Engineer: The target is a DUF2808 domain-containing protein from Cyanobacteriota: MAIAPAPAQAPTAGWKEVRGRGVSVQLPASFEGGDLEGEMPEVLQRLRLLGQDFEPTVRAIETNRSSFLLYAFDRRRGNTGALTNLNVGAAKVPSNLPLATVVDLNIKELPKPFRVVSRQMQGDNQTTILKLESTIEAFRLSQLQYFIRRGNTVYVLTYTTERSEFVAREPVFRQSAATFRSE

The starting nanobody, numbered sequentially rather than by an antibody scheme, is: DVQLVESGGGLVQPGGSLRLSCAYSGSFFFAFNLDWYRQAPGKERELVAGIHSEVGSGADSTNYADSVKGRFTISRDSAKNTVYLQMNSLKPEDTAVYYCNADRMYSGYEFEYWGQGTQVTVSS

The predicted pose of the binder on its target:
């Protein structure tokens, strides 16, 4: 090390690293989560303790375990009751298929309640950011989605919160996404 | 939106074989679950077989109802956007309408899709 050690400190006060399967991201300390094999039973139990209105979410996660490298949720419920959360997925894509094309196909296949509000390319075309809106079950939702290309893999980070909370939470989501690492 | 179209049903003698196909629209670069269900007249719809893609690896895992284990094989050809159900050693009890079902997570939410079904009749 070329520099004398500074005191060891977390990169952001009040944040922590959340580790999934082959991935990691930093989140505010109020978030809980992890990978599906190591921490899923404990994460799901804590989600159930937040209230009975989250049982459908628990069932959906249990049914779709193979869809997540990482899942995390904010223990602190906002005034709206909606669950603020992050999921991380991935797909293998041909290396010659541009990220823009992968995103185009994803948008074309978008389930009916979702609509794209904005789309932005970043980082020499290796990152695309979508903002989505939807209404699902009584909740009006906003999402910030990062499509991040790493070779033949596209990772998708999906941050979800209630629409009225999105403006306040978006800077935190963007800060979190900037900490994303894949092995 | 995702659409599912089953084909390959028909009439076959006991002990015969049949291959069902479920063609799905879309690229499905990201993981989703695809299952075959069946419903005989007067009975409830029951799961027959499922094929689920693992996130990251892309490897498929399969599961089967006990009544069809060893006789039916589910498989996927991703290049053709098709899932197959190979049905061997067919019995009259396999007579049913067979439905393709997809269950996918999108943006953290579950979406379910059904095909219209294809009739399989096992009769002498």
């Amino acid at each position: 090390m070329a520099i004398a050690p500074a005191p060891a400190q977390a990169p952001t006060a009040g944040w922590k690293e959340v580790r999934g399967r082959g991935v990691s991201v930093q989140l505010p300390a109020s978030f809980e989560g992890g990978d599906l094999e190591g921490e899923m039973p404990e994460v799901l139990q804590r989600l159930r303790l937040l209230g009975q209105d989250f049982e459908p979410t628990v069932r959906a996660i249990e049914t779709n375990r193979s869809s997540f490298l990482l899942y995390a949720f904010d223990r602190r419920r906002g005034n709206t009751g909606a669950l603020t959360n992050l999921n991380v997925g991935a797909a293998k894509v041909p290396s010659n298929l541009p990220l823009a094309t992968v995103v185009d196909l994803n948008i074309k296949e978008l389930p009916k309640p979702f609509r794209v509000v904005s789309r932005q390319m970043q980082g020499d075309n290796q990152t695309t950011i979508l903002k989505l809106e939807s209404t699902i079950e009584a909740f009006r939702l906003s999402q910030l989605q990062y499509f991040i290309r790493r070779g033949n893999t596209v990772y998708v980070l999906t941050y979800t919160t209630e629409r009225s909370e999105f403006v306040a939470r978006e800077p935190v989501f963007r800060q979190s996404a900037a900490t994303f690492r894949s092995e | 939106d995702v659409q599912l179209v089953e084909s390959g049903g028909g009439l076959v003698q006991p002990g015969g074989s049949l291959r069902l196909s479920c063609a799905y629209s879309g690229s499905f670069f990201f993981a989703f679950n695809l299952d075959w269900y069946r419903q005989a007249p007067g009975k409830e719809r029951e799961l027959v077989a499922g094929i689920h893609s693992e996130v990251g690896s892309g490897a498929d895992s399969t599961n089967y109802a006990d009544s069809v284990k060893g006789r039916f094989t589910i498989s996927r050809d991703s290049a053709k956007n098709t899932v197959y159900l190979q049905m061997n050693s067919l019995k009259p009890e396999d007579t049913a309408v067979y439905y393709c079902n997809a269950d996918r997570m999108y943006s953290g939410y579950e979406f379910e899709y059904w095909g219209q079904g294809t009739q399989v009749t096992v009769s002498s």

How does it sit?

Analyst: Every structure and binding outcome here is computed, not measured. Binder F29 and F30 in CDR1 cover a hydrophobic patch including target A91, L105 and V156, while V55 in CDR2 lies against target S66, S67 and L69. CDR3 stretches from M105, beside target F68, to Y109 and F111, which meet target I136 and P113 respectively.

Engineer: Would the F111->L variant outcompete the starting design?

Analyst: No, it is predicted to lose. The CDR3 phenylalanine spans target P111, P113 and F114, whereas leucine reaches only P111. A broad ring probably suits this proline-rich loop better.

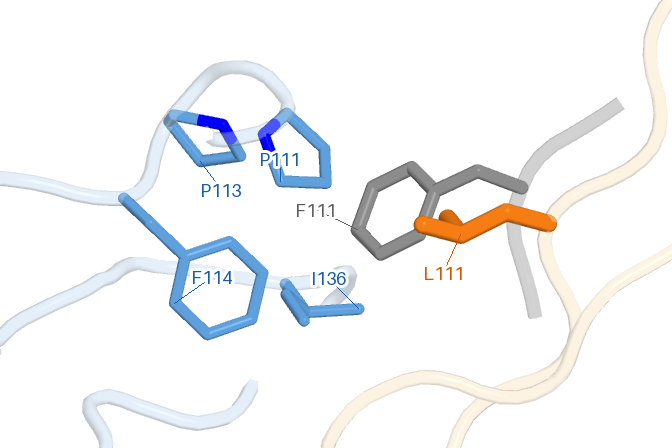
F111->L beside target P111, P113 and F114, with the old side chain gray, the new one orange and target residues blue. These views use one predicted model apiece and draw its polar contacts as dashes; the description keeps to bonds found in a majority of the models.

Engineer: True or false: G56->D in CDR2 weakens binding.

Analyst: False; predicted binding hardly shifts. Glycine grazes target A90 and K92, and aspartate adds a salt bridge to target R21. The cost of shedding water may cancel that gain.

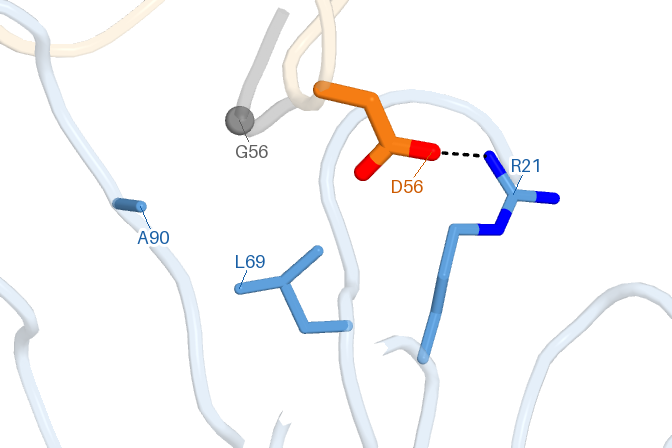
G56->D near target R21, L69 and A90.

Engineer: What is the expected outcome of N33->S in CDR1?

Analyst: Probably unchanged binding. Asparagine only brushes target N64, so little is lost when the shorter serine makes no lasting contact.

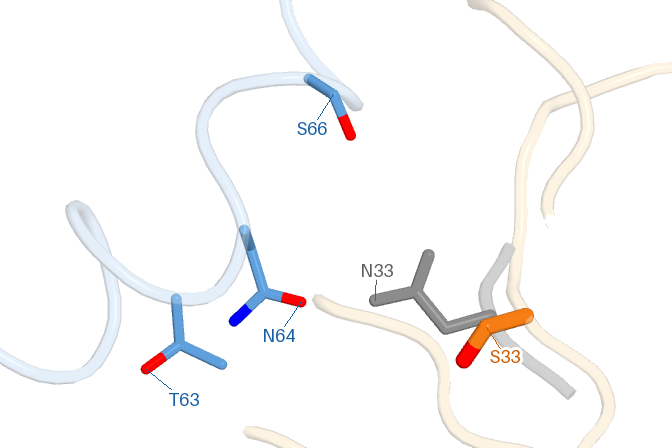
N33->S near target T63, N64 and S66.

Engineer: Does the F30->N variant bind more tightly?

Analyst: No, about as tightly in the prediction. The ring's contacts with target A90, A91 and V156 give way to a hydrogen bond with target E109. Binder F29 also loses its contacts, but F28 settles onto target V93, P94 and L97, so CDR1 may compensate by rearranging.

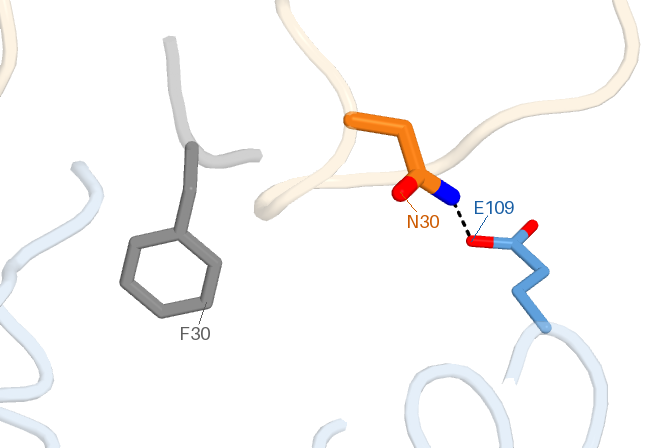
F30->N near target E109, with the old binder laid onto the new pose.

Engineer: Is G108->N in CDR3 enhancing, neutral or detrimental for affinity?

Analyst: Enhancing, by the prediction. Glycine scarcely reaches target N87, while asparagine rests against target T57 and hydrogen-bonds to target Y71. It seems to fill unused space with a suitable polar group. This variant becomes the working design.

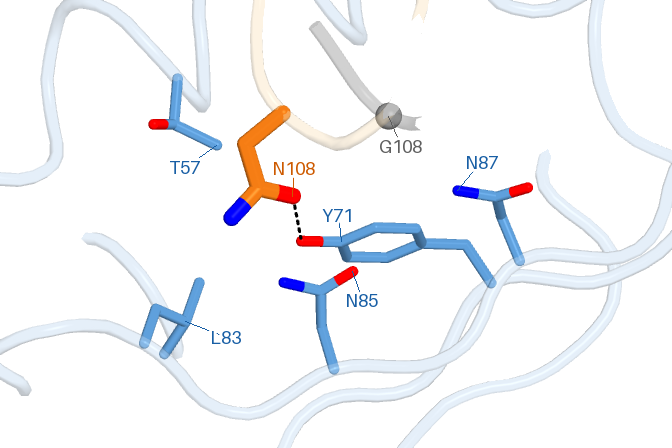
G108->N among target T57, Y71, L83, N85 and N87.

Engineer: Does Y106->L in CDR3 weaken the interaction?

Analyst: No, the modelled interaction is essentially unaffected. Leucine keeps target P111 and F114 but gives up L110 and the tyrosine's hydrogen bonds to target Q143 and Q145. Those bonds may add little beyond the nonpolar contact.

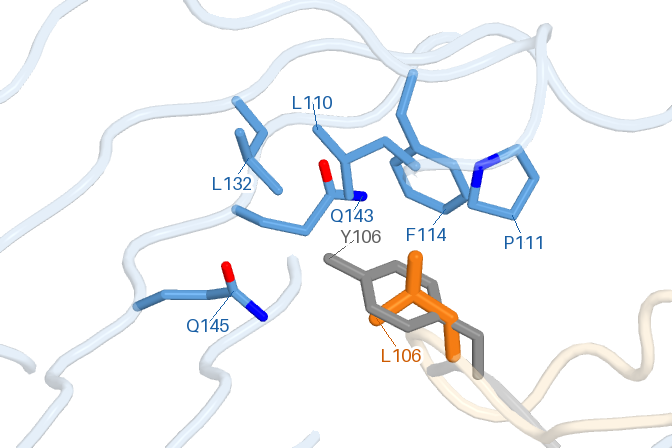
Y106->L near target P111, F114, Q143 and Q145.

Engineer: Would G26->L in CDR1 outcompete the working design?

Analyst: Plausibly not; the predictions look evenly matched. Leucine reaches target E109, where glycine has no stable contact. Binder F28 gains hydrophobic contacts while F30, E54 and V55 each lose one, which looks like an even trade.

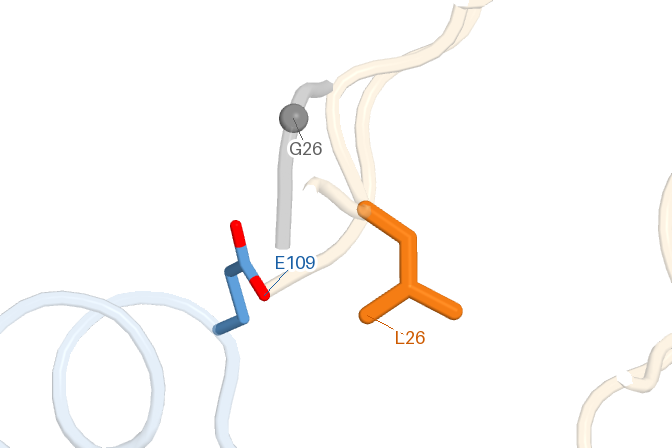
G26->L near target E109, with the old binder laid onto the new pose.

Engineer: True or false: E54->K in CDR2 makes a weaker binder.

Analyst: False; computed binding stays about level. Glutamate's salt bridge to target R21 disappears, and lysine lies against target S66. Tolerating a charge reversal suggests that the bridge contributes little.

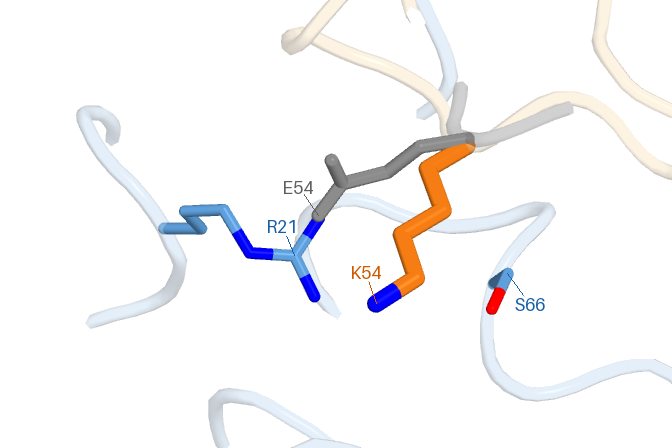
E54->K near target R21 and S66.

Engineer: What is expected from F29->L + N33->S + Y113->R?

Analyst: Probably diminished binding. Binder L29 keeps target V102 but loses A91 and N106. S33 and CDR3's R113 give up faint contacts, and binder D1 leaves target K112. N33->S was neutral alone in the starting design, but the loss cannot be assigned to any one substitution.

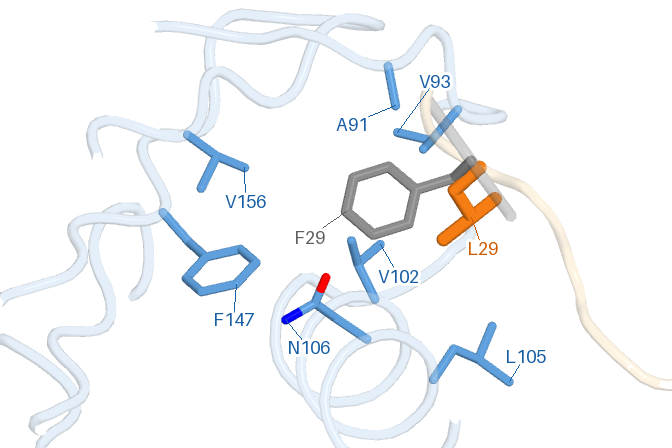
F29->L near target A91, V102 and N106.

Engineer: Does G56->E + Y109->D + Y113->F bind more tightly than the working design?

Analyst: No, it is predicted to bind far less tightly. No reliable placement emerges, so the new contacts are unknown. Binder Y109 normally covers target I136 and L141, an unwelcoming surface for aspartate. That makes it a suspect, although all three substitutions arrive together.

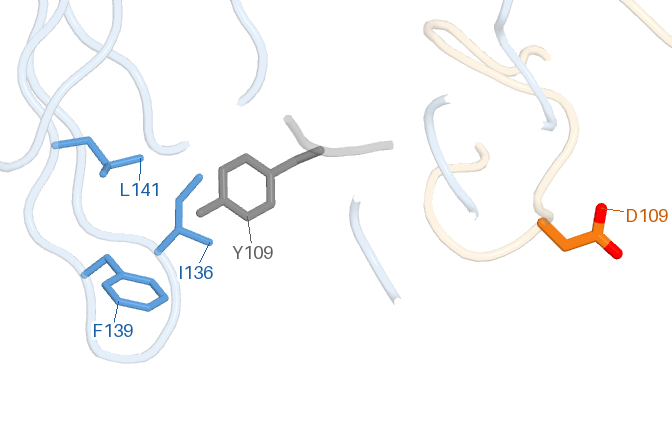
Y109->D near target I136, F139 and L141, with the variant laid onto the earlier design's pose.

Engineer: How would you classify Y109->R alone?

Analyst: Strongly detrimental to predicted affinity, again without a trustworthy pose. This isolates position 109. Both charges fare badly in the variants that carry them, suggesting that target I136 and L141 need an uncharged partner such as the tyrosine ring.

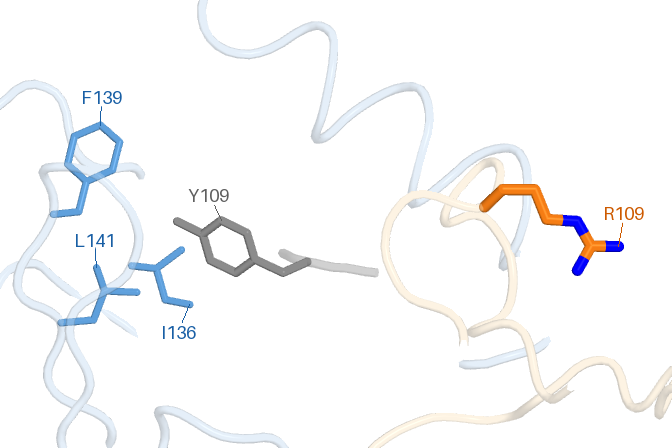
Y109->R near target I136, F139 and L141, with the variant laid onto the earlier design's pose.

Engineer: Does E54->S weaken the interaction?

Analyst: No, it is expected to hold about steady. Serine gives up the bridge to target R21 and only skims target E37 and S66, while CDR1 exchanges some F30 contacts for F28 ones. Again the bridge appears dispensable.

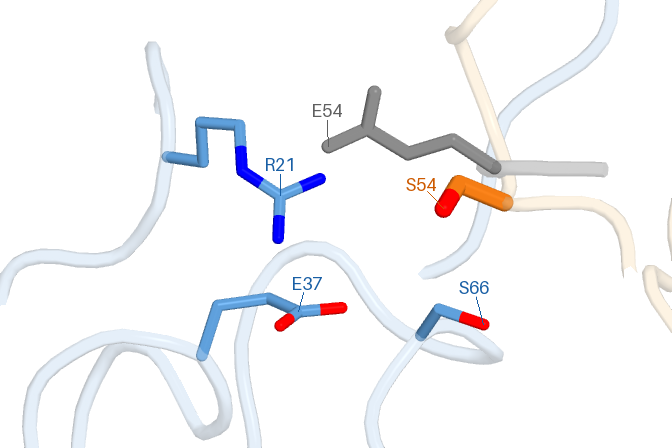
E54->S near target R21, E37 and S66.

Engineer: Would F29->L + E54->I + M105->F outcompete the working design?

Analyst: Yes, the prediction says it would, and all three carry forward. Binder L29 holds target A91 and V102, while I54 has no persistent contact. F105 meets the same target residues as methionine: A60, I61, N64 and F68. Its rigid ring may fit them more snugly, and binder R104 newly reaches target E109, but no substitution can be credited alone. F29->L now appears in both a losing and a winning combination.

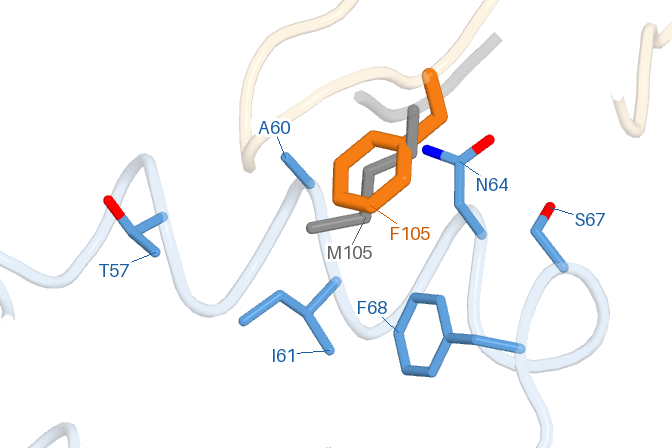
M105->F beside target A60, I61, N64 and F68.

Engineer: True or false: D103->F in CDR3 weakens binding.

Analyst: False, predicted binding strengthens, and this becomes the working design. Aspartate hardly meets target N64, whereas phenylalanine lies across T63 and N64. New hydrogen bonds join binder N33 to target S67, the F105 backbone to target N64, and binder N108 to target N85. The ring may cover more of the helix and help seat its neighbors.

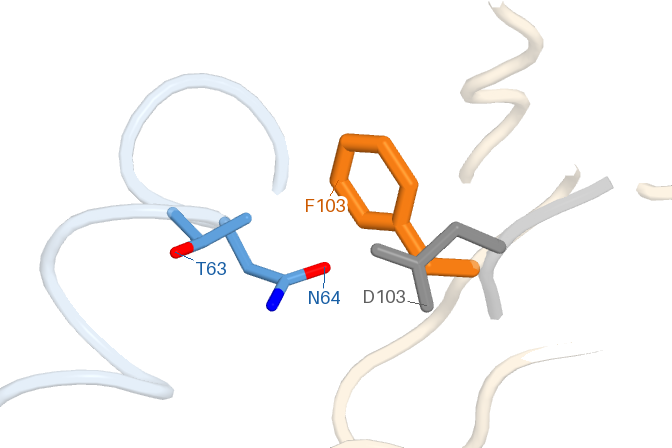
D103->F beside target T63 and N64.

Engineer: What is the expected outcome of L29->I + H52->T + F103->D?

Analyst: Probably greatly diminished binding. Binder I29 retains target V102 and L105, while T52 in CDR2 loses a faint contact with target S66. D103 leaves target T63 and N64, and the N33 and F105 hydrogen bonds vanish, as does the backbone bond from binder V55 to target S66. Undoing the previous gain likely contributes, but the other substitutions may add to the drop.

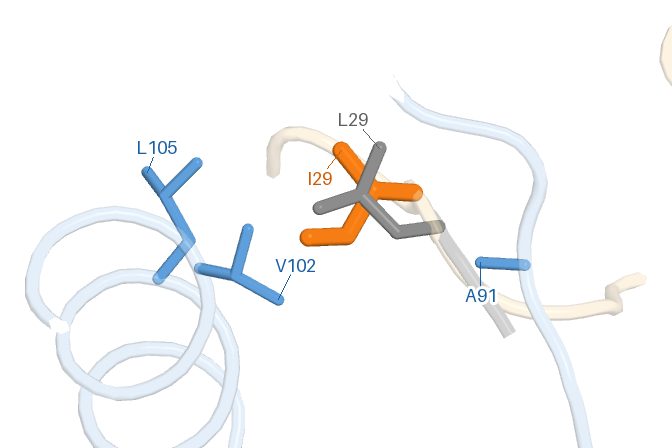
L29->I near target A91, V102 and L105.

Engineer: Which design is best overall?

Analyst: The one carrying F29->L + E54->I + D103->F + M105->F + G108->N, with a confidently modelled interface and far better predicted binding than the start: DVQLVESGGGLVQPGGSLRLSCAYSGSFLFAFNLDWYRQAPGKERELVAGIHSIVGSGADSTNYADSVKGRFTISRDSAKNTVYLQMNSLKPEDTAVYYCNAFRFYSNYEFEYWGQGTQVTVSS

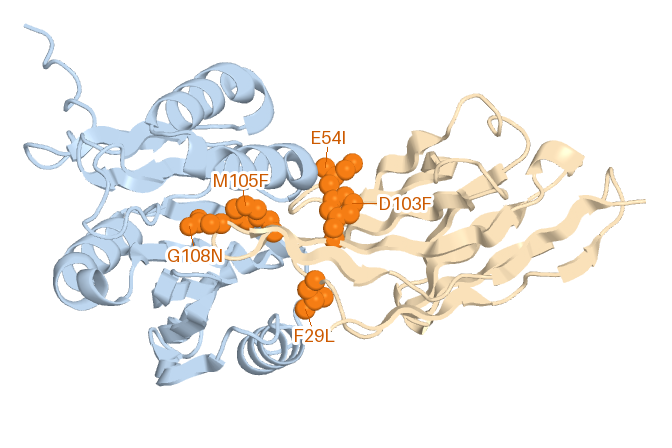
The final complex, with the target pale blue, the binder pale orange and side chains that differ from the start as orange spheres.

Engineer: What does this target want from a binder?

Analyst: The predictions favor a CDR3 rich in aromatic rings: F103 on target T63 and N64, Y109 on target I136, and F111 on the target's P111 to F114 loop. F105 suits the patch around target I61 and F68, though its benefit is not isolated. Position 108 favors asparagine over glycine, offering hydrogen bonds near target T57 and N85.

Binder L29, F30, V55 and Y106 supply further nonpolar contact, although 30 tolerates asparagine and 106 leucine. Salt bridges from 54 or 56 to target R21 bring no evident advantage. The predictions argue against charge at 109, leucine in place of the ring at 111, and a return to aspartate at 103.